Designing a minibinder against a DUF5615 protein

The target is a DUF5615 domain-containing protein from the Parcubacteria group. Its site combines an exposed strand edge with a neighboring helix bearing both acidic and hydrophobic side chains.

Target sequence: MMKLQFLLDANISPETAIFLRSFGFEVKSLIEAGLGGINDAEVAKIAEREKRVIITFDLDFGEMYYFASKKKFGVMVLRFDDQRVETVNAVLKRFFETGRTVLTRRSRKLIILTETEMRIIE

The 89-residue starting binder: MLRVREDEEEYLEEILERFGIDLDAFEDFERLSAEELIRAIARQAPRTPRGERFRELLEFIIEDPELREELRRLLYRVFQRHRRRRRRQ

The two are predicted to dock like this:
């Protein structure tokens, strides 16, 4: 599991970065890094350069930059009805406890995650 | 947690339909360059904030020769599949 690296978009709470690190992941949060104001192209460049899977609430960004990525990085788009940190962390915990192998093998794919469903675009 | 698998061209078709892109307008898509095809799609995007952002992302893709050609290839498959479905009607 230590091979996966994440980049948390600015719309994801730094508390989720802390949570994911407690799960053993290497995580970069744009908020923690003081990069909350950079544009979408800059976010994608970081993900490509550092080989990180982007986690974001932003479906349009996730979809378009996945297709523009030349398959250099993966994207996980969170489509939750409740975006509070507690809900986000609970769903991610459940996903990684039951679907960790899926993401390890699909670190360059687009995944759309809801509270109950994981859509894998491949 | 339920797993659903979907291929890229099927998913791109969903995106185009979500933005109201008229796939029938692209019967002659093979005659367009990547830039021309993507701009034609961008012109159909709705004049909403979400549609304007979609247009901006398409313009970003156009500016990179590799990205626009990769998108063109996927769009080619989407439009070819759509055209085949129409001929069966």
């Amino acid at each position: 599991m230590m091979k996966l690296q994440f980049l948390l978009d600015a719309n994801i709470s730094p508390e989720t970065a802390i949570f994911l690190r407690s799960f053993g992941f290497e995580v970069k949060s744009l908020i923690e890094a003081g990069l909350g104001g950079i544009n979408d192209a800059e976010v994608a460049k970081i993900a490509e350069r550092e080989k990180r899977v982007i986690i974001t609430f932003d479906l349009d960004f996730g979809e378009m930059y996945y297709f523009a990525s030349k398959k250099k990085f993966g994207v996980m788009v969170l489509r939750f009805d409740d975006q509070r940190v507690e809900t986000v962390n609970a769903v991610l915990k459940r996903f990684f406890e039951t679907g960790r192998t899926v993401l390890t093998r699909r670190s360059r794919k687009l995944i759309i995650l809801t509270e109950t469903e994981m859509r894998i675009i491949e | 947690m339920l797993r659903v698998r979907e291929d890229e061209e099927e998913y791109l078709e969903e995106i185009l339909e979500r933005f109201g892109i008229d796939l029938d307008a692209f019967e002659d898509f093979e005659r367009l360059s990547a830039e021309e095809l993507i701009r034609a799609i961008a012109r159909q995007a709705p004049r909403t904030p979400r549609g304007e952002r979609f247009r901006e992302l398409l313009e970003f893709i156009i500016e990179d020769p590799e990205l626009r050609e990769e998108l063109r290839r996927l769009l080619y498959r989407v439009f070819q599949r759509h055209r085949r479905r129409r001929r069966r009607q």

The binder's first strand pairs with target residues Thr116 to Glu122, while its helices cover Asp60 to Lys70. All structures and all verdicts on binding are computed, not measured. Each trial modifies the incumbent, the best design so far.

Trial 1 is L2W/L57I/L67I. The binder's Leu2 pairs with the target strand, Leu57 touches Met64 and Tyr65, and Leu67 meets Ala68 and Lys70. The variant ties on predicted affinity, so the incumbent stays. Trp2 adds contact with Glu117 and both isoleucines keep the old partners, suggesting some tolerance here.

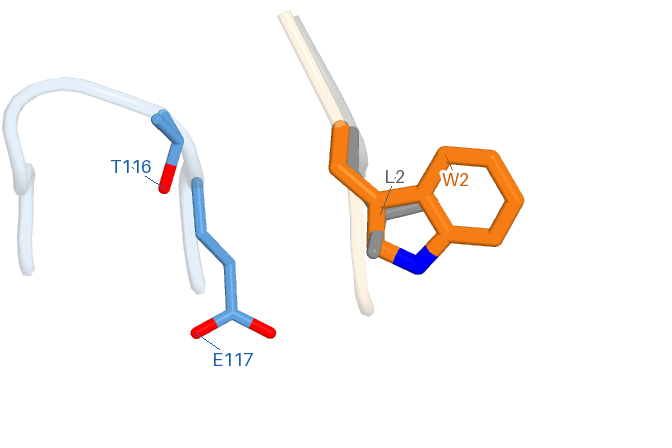
L2W near Thr116 and Glu117, with the old side chain gray, the new one orange and target residues blue. Throughout, dashed lines are the polar contacts of just the one model drawn; only those that persist from model to model count as bonds in the text.

Trial 2 is F54W/F60M/E70S. The outgoing residues touch the target's Met64, Ala41 and Lys70, respectively. In silico, affinity improves greatly, making this the incumbent. Trp54 stays on Met64, Met60 only grazes the target, and Ser70 hydrogen-bonds to Lys70's backbone. The larger ring or the new bond may help, but neither is isolated.

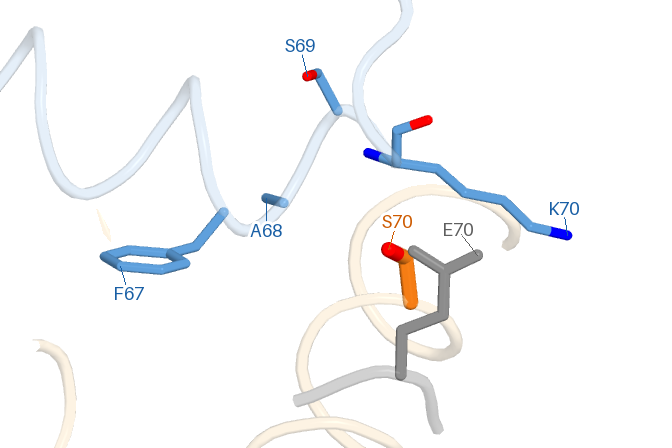
E70S beside target residues Phe67 to Lys70.

Trial 3, R5I/L71F, replaces an arginine salt-bridged to the target's Glu122 and a leucine touching Ala68. Modeling suggests the binder loses affinity. Phe71 reaches Phe67, while Ile5 touches Glu122 without pairing with its charge, a plausible cost.

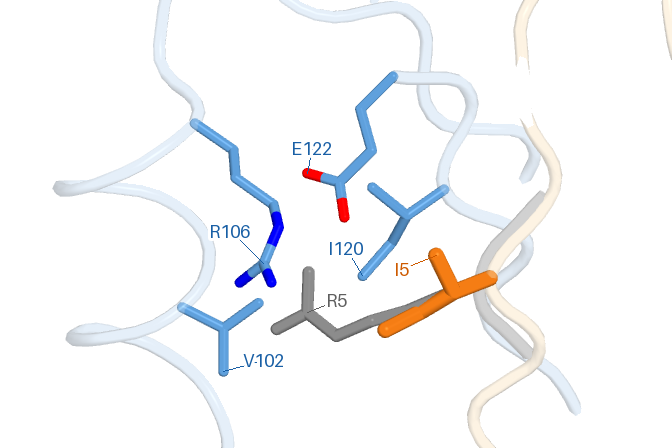
R5I among the target's Arg106, Ile120 and Glu122.

Trial 4 is E6V/E27P. The binder's Glu6 salt-bridges to Arg119, and Glu27 has no steady target contact. The variant wins on predicted affinity and becomes the incumbent. Val6 gives up the bridge but bonds through its backbone to Ile120 and Glu122. Valine favors strands, and Pro27, still away from the target, might stiffen its loop.

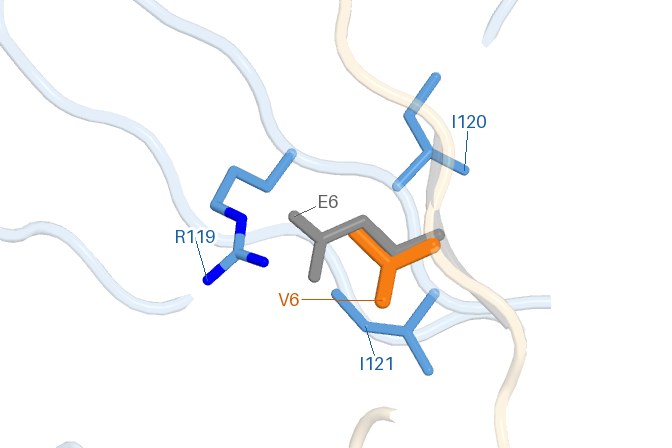
E6V beside the target's Arg119, Ile120 and Ile121.

Trial 5 is R5I/V6Y/L71I. The binder's Arg5 bridges to Glu122, Val6 pairs with the strand, and Leu71 brushes Met64. Computed affinity declines sharply. Tyr6 adds contact with Arg119 and Ile121, and Ile71 with Phe67, but this apparently cannot offset lost salt bridges at binder positions 5, 14 and 18.

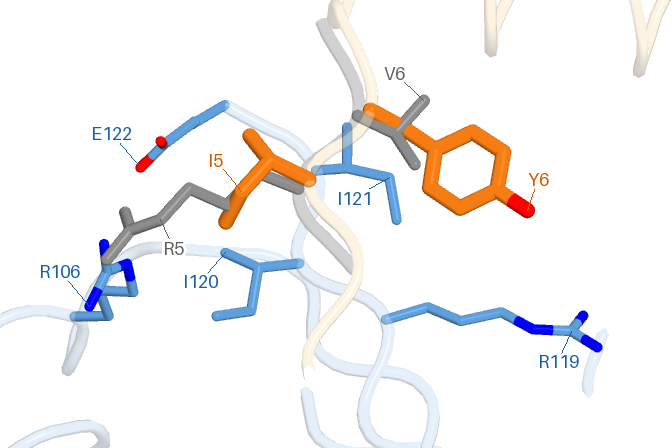
V6Y and R5I near the target's Arg106 and Arg119 to Glu122.

Trial 6, R5E/W54F, changes the arginine facing the target's Glu122 and the tryptophan on Met64. The modeled binder loses a great deal of affinity. Glu5 bridges to Arg106 but sits near Glu122's like charge, and Phe54 touches Phe61 and Met64. Repulsion, the smaller ring or both could be responsible.

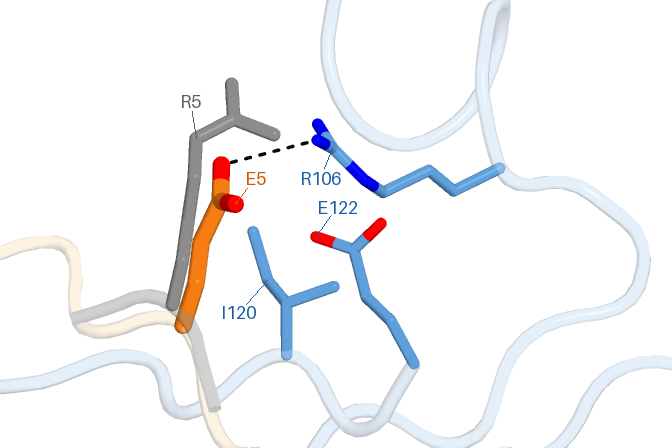
R5E with the target's Arg106, Ile120 and Glu122.

Trial 7 is V6R/L57F. The binder's Val6 makes backbone bonds, while Leu57 touches Asp40, Asp60, Phe61 and Met64. The variant loses on predicted affinity. Arg6 puts a positive charge near Arg119, and Phe57 shifts toward Tyr65 and Ala68, perhaps too bulky for the leucine's spot.

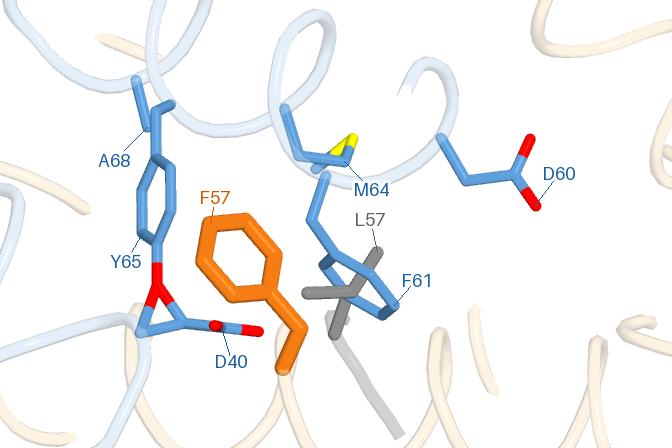
L57F among the target's Asp40, Asp60, Phe61, Met64, Tyr65 and Ala68.

Trial 8 is V4M/R18E/L71E. The binder's Val4 touches Glu117 and Arg119, Arg18 bridges to Asp60 and Glu63, and Leu71 skims Met64. In silico, affinity falls steeply. Met4 loses Arg119, and neither glutamate finds a steady partner. Reversing a charge beside the target's acidic patch probably contributes.

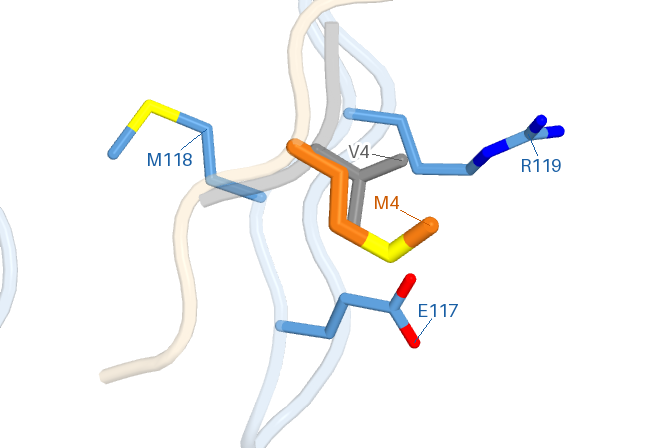
V4M beside the target's Glu117, Met118 and Arg119.

Trial 9 is M1E/E8Q. The binder's Met1 nestles against Phe95, Leu113, Glu117 and Met118, while Glu8 hydrogen-bonds to Tyr66 and salt-bridges to Lys71. Modeling suggests a large loss of affinity. The binder shifts position, Glu1 leaves the largely hydrophobic patch, and neutral Gln8 loses Lys71. Both ends of the strand seem to be loosened.

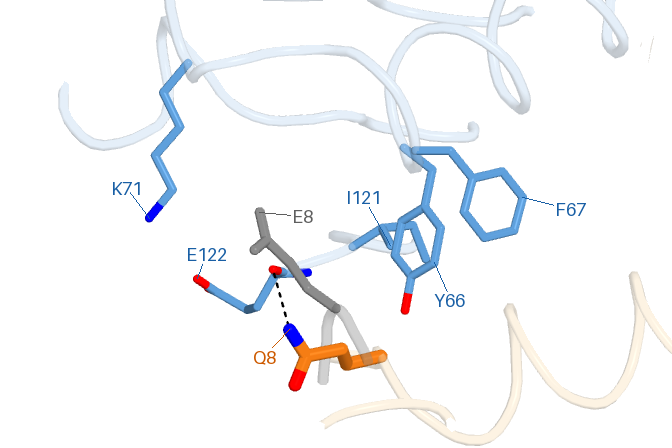
E8Q near the target's Tyr66, Phe67, Lys71 and Glu122.

Trial 10, M1R/R18F, replaces that same methionine and the arginine paired with the target's Asp60 and Glu63. The incumbent wins on predicted affinity. Arg1 keeps Phe95 but approaches the positive Arg94, and Phe18 makes no lasting contact. Each looks poorly matched to the nearby charges.

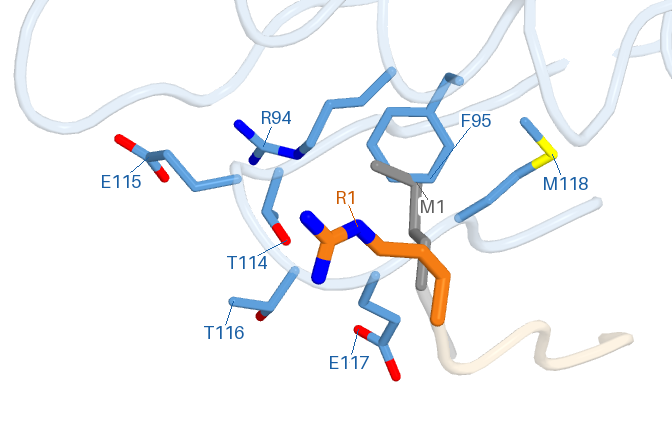
M1R near the target's Arg94, Phe95 and Thr114 to Met118.

Trial 11 is V4E/L74I. The binder's Val4 lies against Glu117 and Arg119, and Leu74 against Phe67. Computed affinity improves, and both substitutions carry forward. Glu4 keeps the backbone pairing and adds a salt bridge to Arg119, while Ile74 retains Phe67. The bridge is a likely contributor, though it is not tested alone.

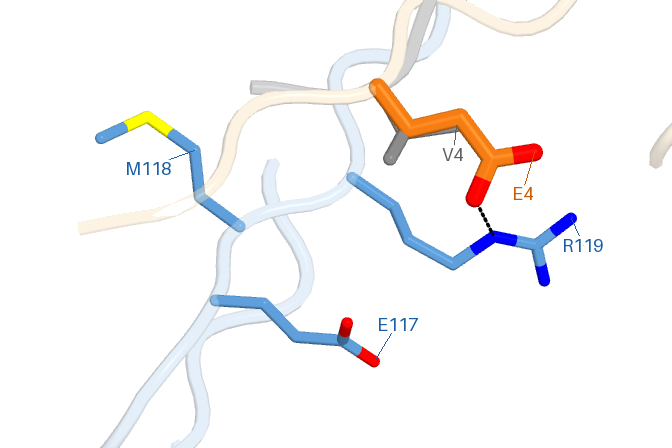
V4E beside the target's Glu117, Met118 and Arg119.

Trial 12 is R5K/L58M. The binder's Arg5 contacts Ile120 and Glu122, and Leu58 just reaches Met64. The modeled binder retains its affinity, leaving the incumbent in place. Lys5 keeps Ile120 but loses the bridge, and Met58 rests more fully on Met64. Positive charge may suffice at position 5, or the two changes may cancel.

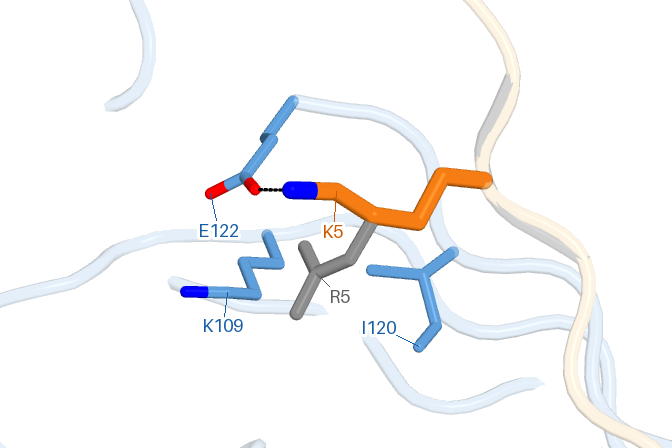
R5K among the target's Lys109, Ile120 and Glu122.

Trial 13, R18G/L58R, changes the arginine bridging to the target's Asp60 and Glu63 and the leucine near Met64. The variant loses heavily on predicted affinity. Neither new residue holds a target contact. Besides removing the bridges, glycine may weaken the helix, and Arg58 brings charge to a hydrophobic neighborhood.

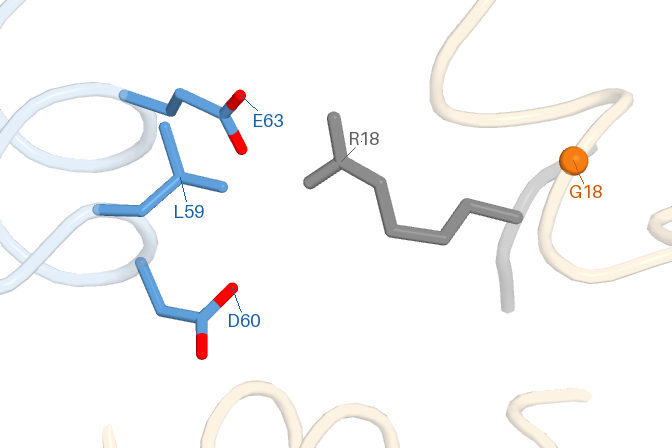
R18G opposite the target's Leu59, Asp60 and Glu63.

Trial 14 is Y11Q/R50E. The binder's Tyr11 hydrogen-bonds to Glu63 and touches Phe67, Leu110, Ile112, Arg119 and Ile121, while Arg50 bridges to Asp60. In silico, affinity drops sharply. Gln11 bonds to Glu63 and Arg119 but loses Leu110 and Ile112, and Glu50 forfeits the bridge. Hydrogen bonds seemingly cannot replace the lost ring and charge pair.

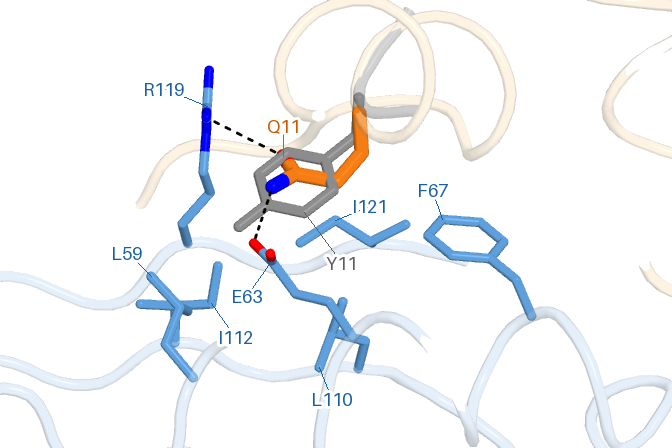
Y11Q among the target's Glu63, Phe67, Leu110, Ile112, Arg119 and Ile121.

Trial 15 is E8R/R18K/E66N. The outgoing residues salt-bridge to the target's Lys71, the Asp60 and Glu63 pair, and Lys72, respectively. Modeling suggests the binder loses much of its affinity. All those bridges vanish, and Arg8 faces Lys71's like charge. Even Lys18 finds no steady partner, hinting that arginine's reach and forked tip matter there.

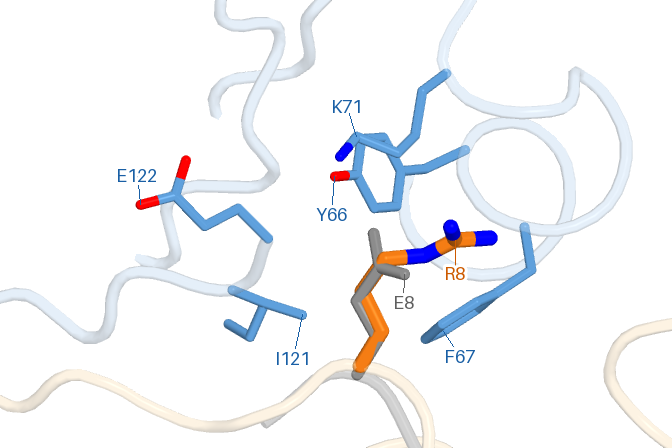
E8R near the target's Tyr66, Phe67, Lys71 and Glu122.

Trial 16 is R3V/I15V/L57F. The binder's Arg3 bonds to Thr98's backbone, Ile15 touches Glu63, Met64 and Phe67, and Leu57 meets Asp40, Asp60, Phe61 and Tyr65. The variant trails far behind on predicted affinity. Val3 loses the bond, Val15 keeps only Glu63, and Phe57 again moves toward Ala68. Poorer fit at several spots probably adds up.

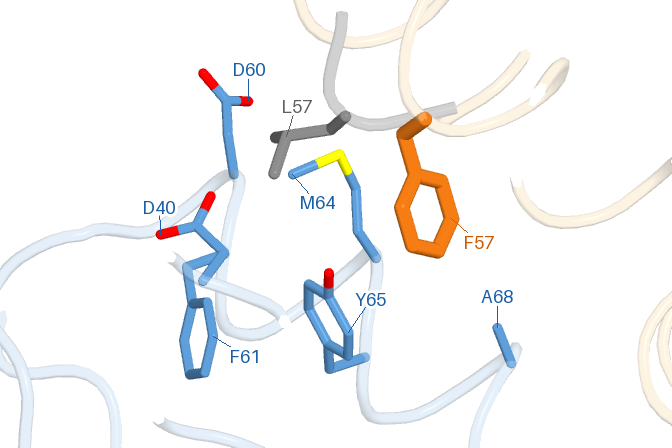
L57F with the target's Asp40, Asp60, Phe61, Met64, Tyr65 and Ala68.

Trial 17, I15Q/L58N, replaces the isoleucine lying across the target's Glu63, Met64 and Phe67 and the leucine bordering Met64. Computed affinity declines steeply. Gln15 holds only Glu63, Asn58 has no steady contact, and the binder's Glu8 loses Tyr66. Polar side chains appear ill suited to this greasy surface.

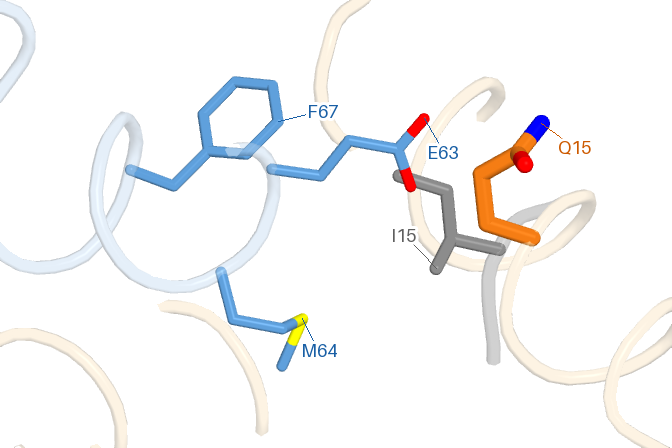
I15Q beside the target's Glu63, Met64 and Phe67.

The best design comes from trial 11 and carries V4E/E6V/E27P/F54W/F60M/E70S/L74I. It is predicted to bind far better than the start, with a confidently modeled interface.

Final sequence: MLRERVDEEEYLEEILERFGIDLDAFPDFERLSAEELIRAIARQAPRTPRGERWRELLEMIIEDPELRESLRRILYRVFQRHRRRRRRQ

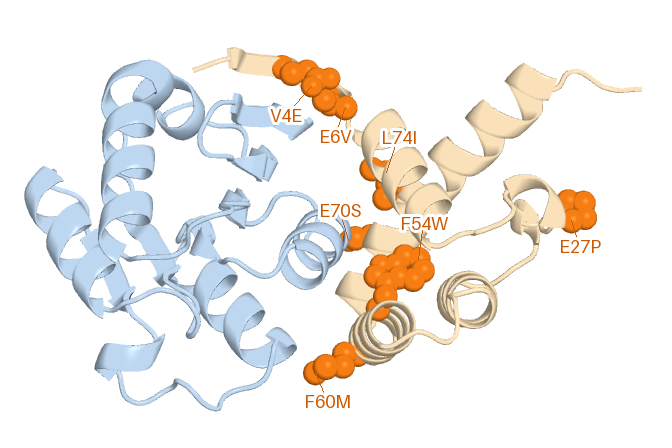
The final complex, with the target pale blue, the binder pale orange and changed side chains as orange spheres.

The predictions favor a binder that pairs its backbone with the target's edge strand, using hydrophobic Met1, acidic Glu4 opposite Arg119, a positive residue at 5 near Glu122, and compact Val6. Over the target's Met64, Phe67 and their neighbors, they favor aromatic Tyr11 and Trp54, aliphatic Ile15, Leu57 and Ile74, and leucine or methionine at 58. Around the rim, they favor the binder's Glu8 against Lys71, Arg18 and Arg50 against the acidic patch at Asp60, and Ser70 beside Lys70's backbone.

Substitutions were always tested in groups, so these preferences are inferences. The models argue against replacing Arg18, reversing charges on the rim, adding bulk at 6 or 57, and putting polar residues at 1, 15 or 58.